# A nanobody interface with a Bacillaceae DUF2268 protein

The binder covers a surface of this DUF2268 domain-containing protein where strands rich in phenylalanine and leucine are bordered by helices and loops carrying polar and charged side chains. All structures and effects described here are computed predictions, unverified by experiment.

Target sequence: MYKPDRRTRKTLEELEAGKFWSVTEKIFNKYKRKWKGPDIPIFIFPLDQSNSKLMREGKGKSGLSFIDKMFLFLTPINDEKELEALFVHEYHHVCRMQAQKKNPAEYTLLDSIILEGLAEHAVAENCGEKYTGEWSRRYSTKVLAEFWEKELEEKLSIQREDRQHDEILFGLGGRPALLGYAIGYEIVKQYIQHGYFTEKASFKLPSIEFTKLIKFQ

Starting nanobody (VHH) sequence: QVQLVESGGGLVQAGGSLRLSCAASGRTSSILAMGWFRQAPGKERDIVAAISWSGDTTYYADSVKGRFTISRDNAKNTVYLQMNSLKPEDTAVYYCNAMRGAPGSSAPYMSWGQGTQVTVSS

The two are predicted to dock like this:
């Protein structure tokens, strides 16, 4: 008979004691109403708080979005706005994937970059800039422009199953960490600065439209 | 950096059972959860079941609840899918998946196995 790890069982107990399911439901209802978003199941998985790499690199939280459900991987979070930020990011993914009329299996690198950039800008707008991931301010525009010109611009059409898709998106193989996330955030920021943008439009504009206002040089 | 190897697929009659295995190797310290996805011909790859790395929290798609059980062994590097009361609709390629924390972020990074065929004949 399998017995749970005591540290993970303790995390589960702490999440229950902090009523994180109720807090998450409150946040869900807020953004479901605000965005007229889908009613979806949301699953909470406890993380091992003793895993210092997971705690350091993800701040004790992570999320995964599907077109019709969300997984949240949590430890007890002292600042409820951090939970709201994670939720906003992931729920924006769900809303955009459902609105785009494109099969997520057919998403290109461009689609993924814009998906991440839009979700993180939604965090900035709804929760505040300080709750965005550090990648949103980690790199200068010059560094991002160099990688855009050297590699990303010519590879925007590669699909998710291509090895390079995730390597570029997550910044693997000697690339800056989270390169695609950082570039996506910058592209969306420039679009907002130079074009008409609404939060509702962020769900429906095709990914290519966001590239039409890029000024990297 | 995580390799996933599936086994246990095959041909089975409706009402029968199969047990899929997925062995994870490499840098497993970043794994948040493991799961099974399936892809029937002409359909999207869809999640079937998931289990937290610690083994204490599970997810099941509605279409398999009560029939399928996901589990880990004591070594914690192998995940199983016990598939009972199989139906022709369960025919698909089944993929093992590891949901990993990406370096420096909360964003998950997915690692995939090569897939194993399950065919349920009527």
């Amino acid at each position: 008979m399998y017995k749970p790890d005591r540290r993970t069982r303790k995390t589960l107990e702490e999440l229950e004691a902090g009523k994180f399911w109720s807090v998450t439901e409150k946040i869900f209802n807020k953004y479901k109403r605000k965005w007229k978003g889908p009613d979806i199941p949301i699953f909470i998985f406890p993380l091992d708080q003793s895993n210092s790499k997971l705690m350091r690199e993800g701040k004790g939280k992570s999320g995964l979005s599907f077109i019709d459900k969300m997984f949240l991987f949590l430890t007890p979070i002292n600042d409820e706005k951090e939970l709201e930020a994670l939720f906003v990011h992931e729920y924006h993914h769900v809303c955009r994937m459902q609105a785009q009329k494109k099969n997520p299996a057919e998403y290109t690198l461009l689609d993924s970059i814009i998906l991440e950039g839009l979700a993180e800008h939604a965090v900035a707008e709804n929760c505040g800039e300080k709750y965005t991931g550090e990648w949103s301010r980690r790199y200068s525009t010059k560094v991002l422009a160099e990688f855009w010109e050297k590699e990303l611009e010519e590879k925007l059409s590669i699909q998710r199953e291509d090895r390079q898709h995730d390597e570029i998106l997550f910044g693997l193989g000697g690339r800056p960490a989270l390169l695609g996330y950082a570039i996506g955030y910058e592209i969306v920021k420039q679009y907002i600065q130079h074009g008409y943008f609404t939060e509702k439009a962020s769900f429906k504009l095709p990914s290519i439209e966001f590239t039409k206002l890029i000024k990297f040089q | 950096q995580v390799q996933l190897v599936e086994s246990g697929g095959g041909l089975v009659q409706a009402g029968g059972s199969l047990r899929l295995s997925c062995a994870a190797s490499g840098r497993t310290s970043s794994i948040l959860a493991m799961g099974w996805f399936r892809q029937a011909p002409g359909k999207e790859r869809d999640i079937v079941a998931a289990i937290s790395w610690s083994g204490d929290t599970t997810y099941y798609a509605d279409s398999v609840k009560g029939r399928f059980t996901i589990s880990r062994d004591n070594a914690k590097n192998t995940v199983y899918l016990q598939m009972n009361s199989l139906k022709p609709e369960d025919t698909a390629v089944y993929y093992c998946n590891a949901m990993r924390g990406a370096p420096g972020s909360s964003a998950p990074y997915m690692s995939w196995g090569q897939g194993t065929q399950v065919t349920v004949s009527s």

Numbering is sequential along each chain and follows no antibody scheme. Each trial modifies the running best, which is initially the starting nanobody.

## CDR2 and the CDR3 loop

Trial 1 combines glycine 55 to isoleucine, aspartate 56 to isoleucine and serine 105 to methionine, and predicted affinity falls sharply. Binder Ile55 gains packing around target Pro46 and Leu47, but Ile56 loses the contact with target Thr8. Binder Met105 reaches target Phe170 while giving up a backbone hydrogen bond to target Glu57. The added hydrophobic bulk apparently fails to repay these losses.

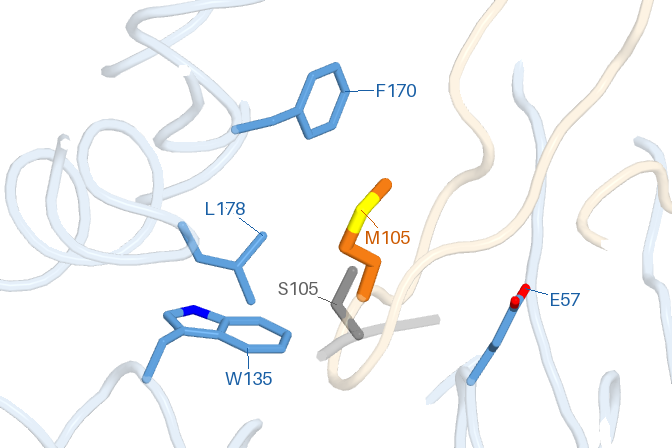
Serine 105 to methionine near target Glu57, Phe170 and Leu178, with the old side chain gray, the new one orange and target residues blue. The close-ups each come from a single predicted structure, whose polar contacts are dashed; only those that persist from model to model count as bonds in the text.

When tyrosine 109 to methionine is introduced in trial 2, predicted binding is essentially unchanged. Binder Tyr109 packs against target Asp166 and Phe170, whereas methionine keeps only Phe170. The aromatic ring seems dispensable, but the replacement is not kept.

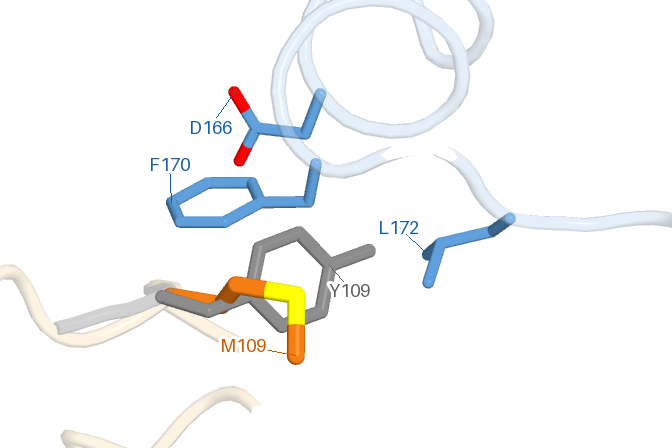
Tyrosine 109 to methionine beside target Asp166 and Phe170.

## CDR1, CDR2 and the target strands

Trial 3 examines leucine 32 to asparagine with tyrosine 109 to valine, and the prediction is reduced binding. Binder Asn32 stays against target Leu47 and Phe73 but loses Leu54, while Val109 still touches target Phe170. A polar amide among hydrophobic side chains is a plausible cost, although neither replacement is tested alone.

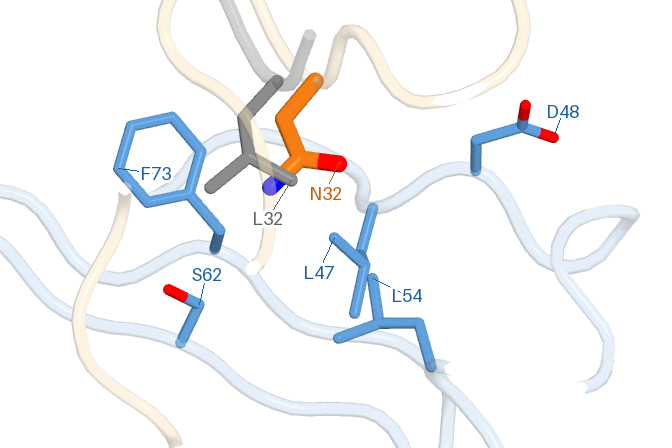
Leucine 32 to asparagine among target Leu47, Leu54 and Phe73.

Swapped in for trial 4, serine 54 to threonine, threonine 57 to alanine and tyrosine 109 to asparagine severely impair modelled binding. Binder residue 54 moves from target Thr8 to Asp48, Ala57 keeps target Pro46 but loses Phe45, and Asn109 retains only target Phe170. The whole nanobody shifts, so the cause is hard to localize.

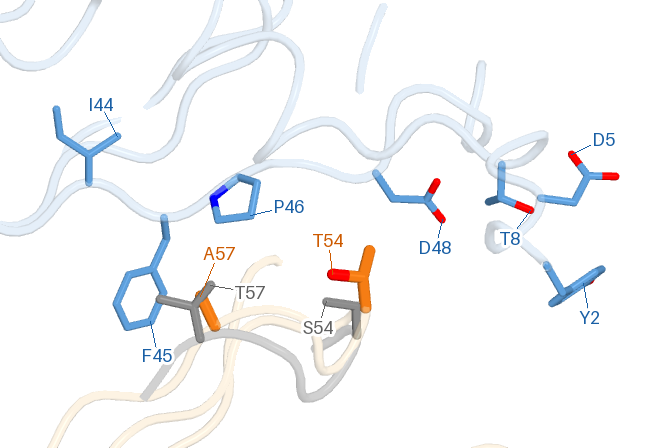
Serine 54 to threonine and threonine 57 to alanine near target Thr8, Phe45, Pro46 and Asp48.

Once serine 30 to glutamate is in the sequence, in trial 5, affinity is expected to be lower. The serine only grazes target Leu54, whereas glutamate forms a salt bridge with target Lys53. However, the binder shifts, and CDR3 loses packing against target Gly63 and Tyr181. The charge pair may come at the expense of fit elsewhere.

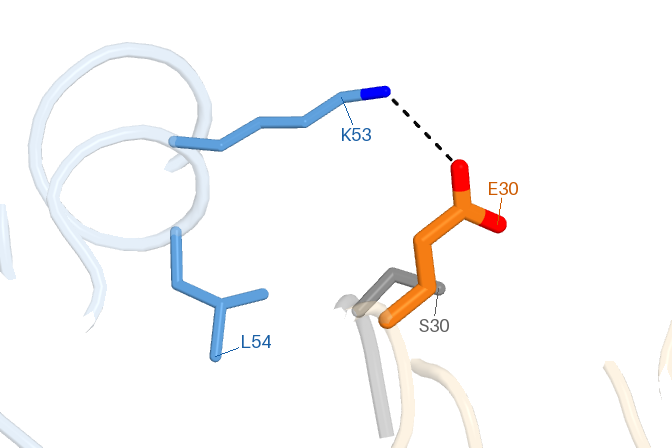
Serine 30 to glutamate beside target Lys53 and Leu54.

## CDR3 and neighboring loop positions

In trial 6, the computed outcome of serine 52 to alanine with tyrosine 109 to methionine is improved engagement, and both are carried forward. Binder residue 52 only brushes target Phe45 before and after, and Met109 again keeps target Phe170. Binder Gly104 gains hydrogen bonds through its backbone to target Glu57 and Trp135. Since methionine alone is neutral, Ala52 probably contributes, alone or in combination, though its own contacts do not explain how.

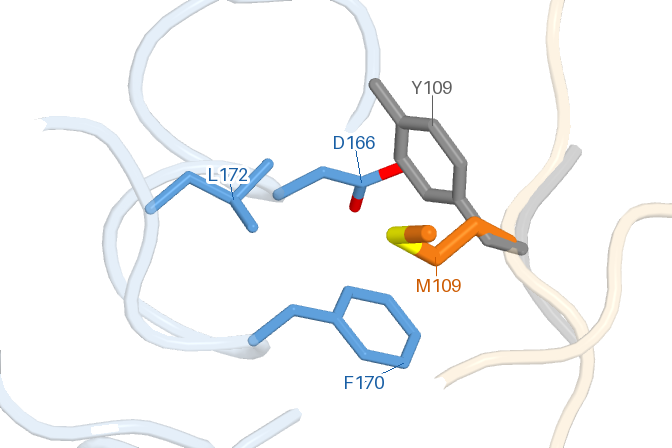
Tyrosine 109 to methionine near target Asp166, Phe170 and Leu172.

Trial 7 pairs leucine 32 to phenylalanine with proline 103 to leucine, and predicted affinity stays about level. Binder Phe32 preserves the contacts with target Leu47, Leu54 and Phe73 and adds Ser62, while Leu103 loosens the packing against target Glu57. The site around residue 32 appears to accommodate a larger hydrophobe. Neither replacement is kept.

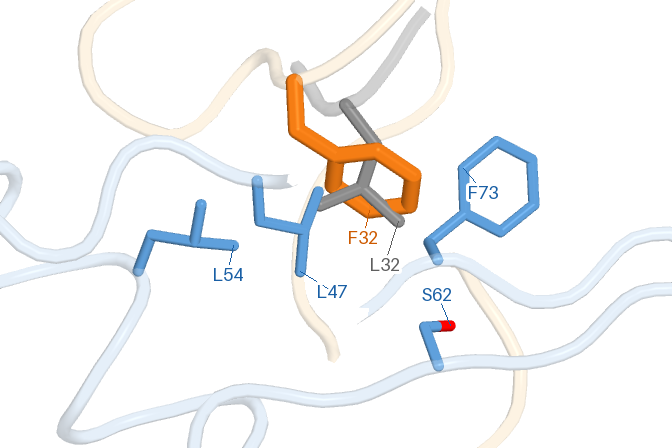
Leucine 32 to phenylalanine among target Leu47, Leu54, Ser62 and Phe73.

When trial 8 introduces glycine 101 to leucine, modelled binding improves, and this design becomes the running best. The glycine scarcely reaches target Glu57, whereas leucine packs against target Leu54, probably burying exposed hydrophobic surface. CDR3 also gains contacts with target Gly58, Leu172 and Tyr181. The gain comes despite losing the hydrogen bonds recently made by binder Gly104.

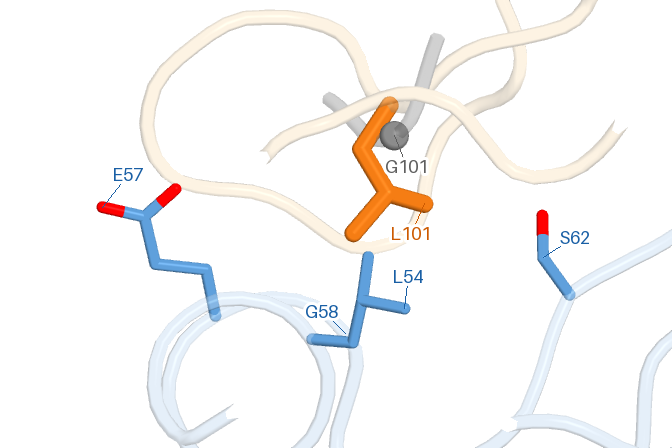
Glycine 101 to leucine beside target Leu54, Glu57 and Gly58.

## The interface rim and the hydrophobic center

Trial 9 examines methionine 34 to isoleucine, serine 54 to alanine and proline 108 to alanine; the prediction is enhanced binding, and all three are carried forward. Binder residue 34 makes no steady contact in either form. Binder Ala54 trades glancing contacts with target Pro46 and Asp48 for packing against Arg7, and Ala108 keeps target Leu64 but releases Gly63. New hydrogen bonds link the backbone of binder Trp53 to target Arg7, and binder Asp56 to the backbone of target Asp5. CDR2 may be better seated, but no single replacement can be credited.

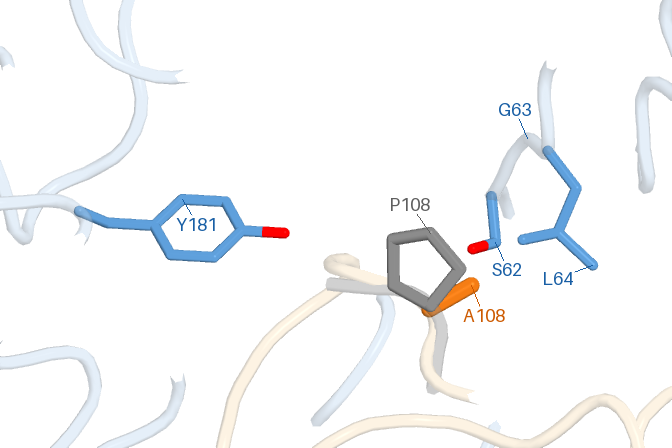
Proline 108 to alanine near target Gly63 and Leu64.

Swapped in for trial 10, leucine 32 to asparagine and alanine 102 to valine greatly impair predicted binding. Binder Asn32 hydrogen-bonds to target Ser62 but loses Leu47. Binder Val102 keeps target Phe170 and adds a backbone hydrogen bond to Ser62. The nanobody shifts, losing its hydrogen bond to target Arg7 and the packing of binder Ile47 against target Phe66. As in trial 3, asparagine may be too polar for this site.

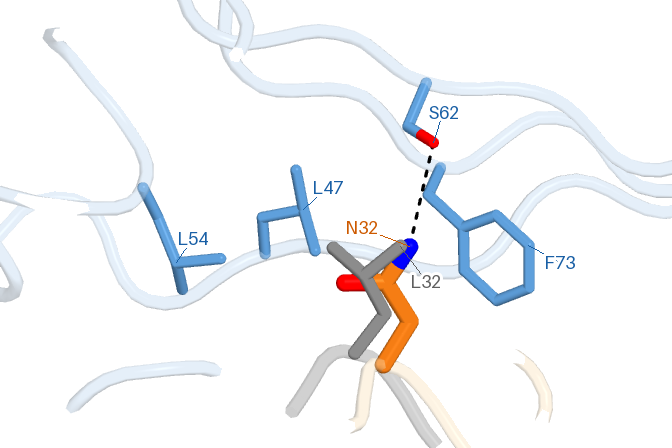
Leucine 32 to asparagine near target Leu47, Ser62 and Phe73.

Once trial 11 brings in serine 29 to tyrosine, alanine 54 to tyrosine and methionine 110 to serine, affinity is expected to be much lower. Binder Tyr29 loses a backbone hydrogen bond to target Asn51, and Tyr54 leaves target Arg7 for Thr8 and Asp48. Binder Ser110 cannot maintain the packing of methionine against target Leu64 and Phe66. Extra bulk at the rim and lost hydrophobic cover could both contribute to the shifted binding position.

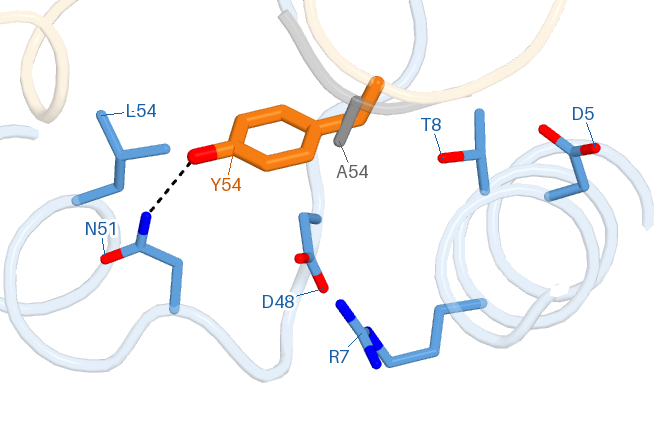
Alanine 54 to tyrosine near target Arg7, Thr8 and Asp48.

In trial 12, the computed outcome of serine 29 to arginine, aspartate 56 to tryptophan and tyrosine 59 to glutamine is weaker engagement. Binder Arg29 loses target Asn51 and Lys53, perhaps repelled by the lysine. Binder Trp56 exchanges the hydrogen bond to target Asp5 for packing against Arg9. Binder Gln59 retains target Phe43 but loses Lys69 and Phe71, which the tyrosine ring also covers.

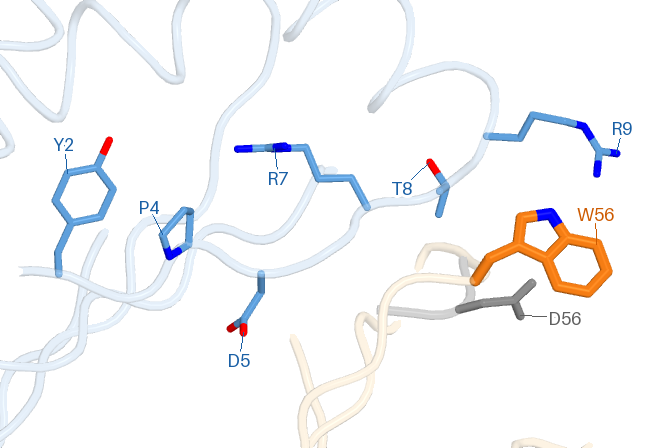
Aspartate 56 to tryptophan near target Asp5 and Arg9.

## The aromatic patches of the target

With threonine 57 to serine, in trial 13, predicted affinity is retained. Removing the methyl group costs the contact with target Pro46 but preserves that with Phe45, so the methyl appears to matter little. The running best keeps threonine.

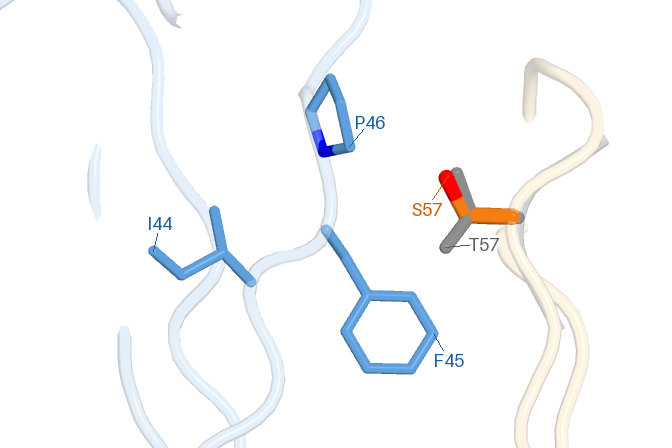
Threonine 57 to serine beside target Phe45 and Pro46.

When methionine 109 to alanine is introduced in trial 14, modelled binding is much the same. Even alanine touches target Phe170, suggesting that this contact needs little side-chain length. Methionine stays in place.

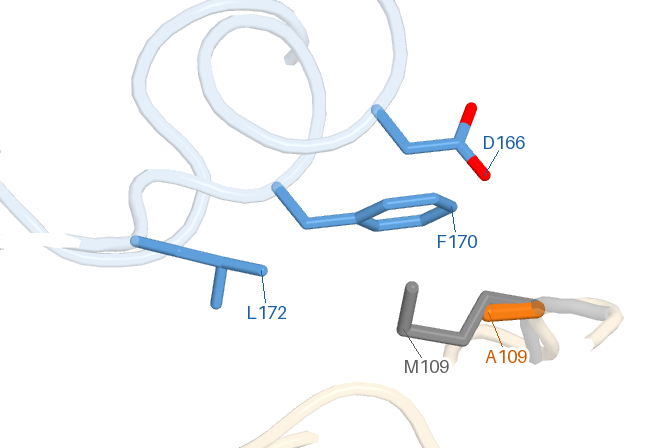
Methionine 109 to alanine beside target Phe170.

Trial 15 examines leucine 32 to isoleucine with tyrosine 59 to methionine, and the prediction is reduced binding. Binder Ile32 keeps target Leu47 and Phe73 but loses Ser62. Binder Met59 keeps target Phe43 and gains Phe45, but gives up Lys69 and Phe71. Both side chains are hydrophobic, so shape may matter as well. Neither replacement is kept.

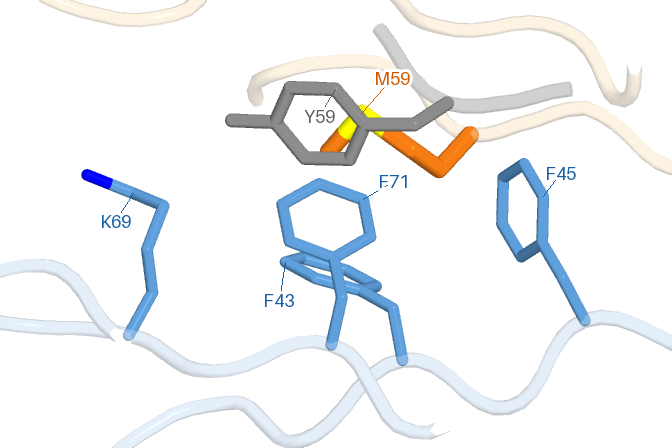
Tyrosine 59 to methionine among target Phe43, Phe45, Lys69 and Phe71.

## The resulting complex

The best design overall is that of trial 9, which carries Ile34, Ala52, Ala54, Leu101, Ala108 and Met109. It is predicted to bind far better than the starting nanobody, with a confidently modelled interface.

Final sequence: QVQLVESGGGLVQAGGSLRLSCAASGRTSSILAIGWFRQAPGKERDIVAAIAWAGDTTYYADSVKGRFTISRDNAKNTVYLQMNSLKPEDTAVYYCNAMRLAPGSSAAMMSWGQGTQVTVSS

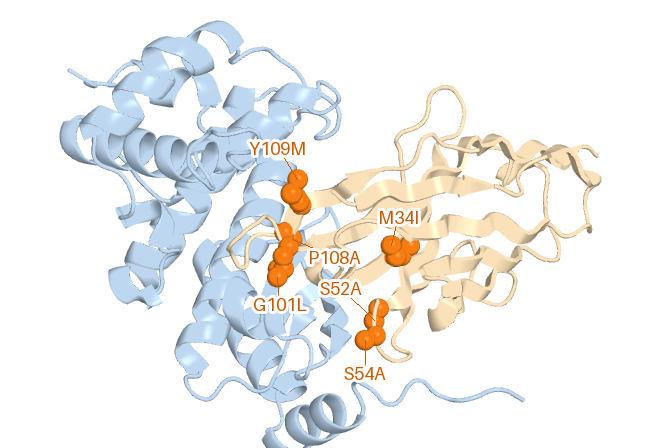
The final complex, with the target pale blue, the binder pale orange and side chains that differ from the start as orange spheres.

## What the target wants from a binder

The predictions favor hydrophobic cover of the target's strands and nearby helix. Binder Leu101 against target Leu54 is the only replacement shown to help on its own. Evidence from combined replacements supports leucine or phenylalanine at binder position 32 against target Leu47 and Phe73, Tyr59 across target Phe43, Lys69 and Phe71, and Met110 against target Leu64 and Phe66. Binder Phe37, Ile47 and Met99, never varied, complete this cover.

At the rim, the predictions favor small residues and polar contacts, with binder Ser29 by target Asn51, Ala54 by target Arg7 and Asp56 by target Asp5. Binder position 109 tolerates tyrosine, methionine or alanine, and position 57 accepts threonine or serine.

Choices to avoid, mostly judged in combination, are asparagine at binder position 32, bulky residues at 29 and 54 to 56, and loss of the ring at 59. Glutamate at 30 is disfavored even though it forms a salt bridge, so a new contact is best judged by what it disturbs elsewhere.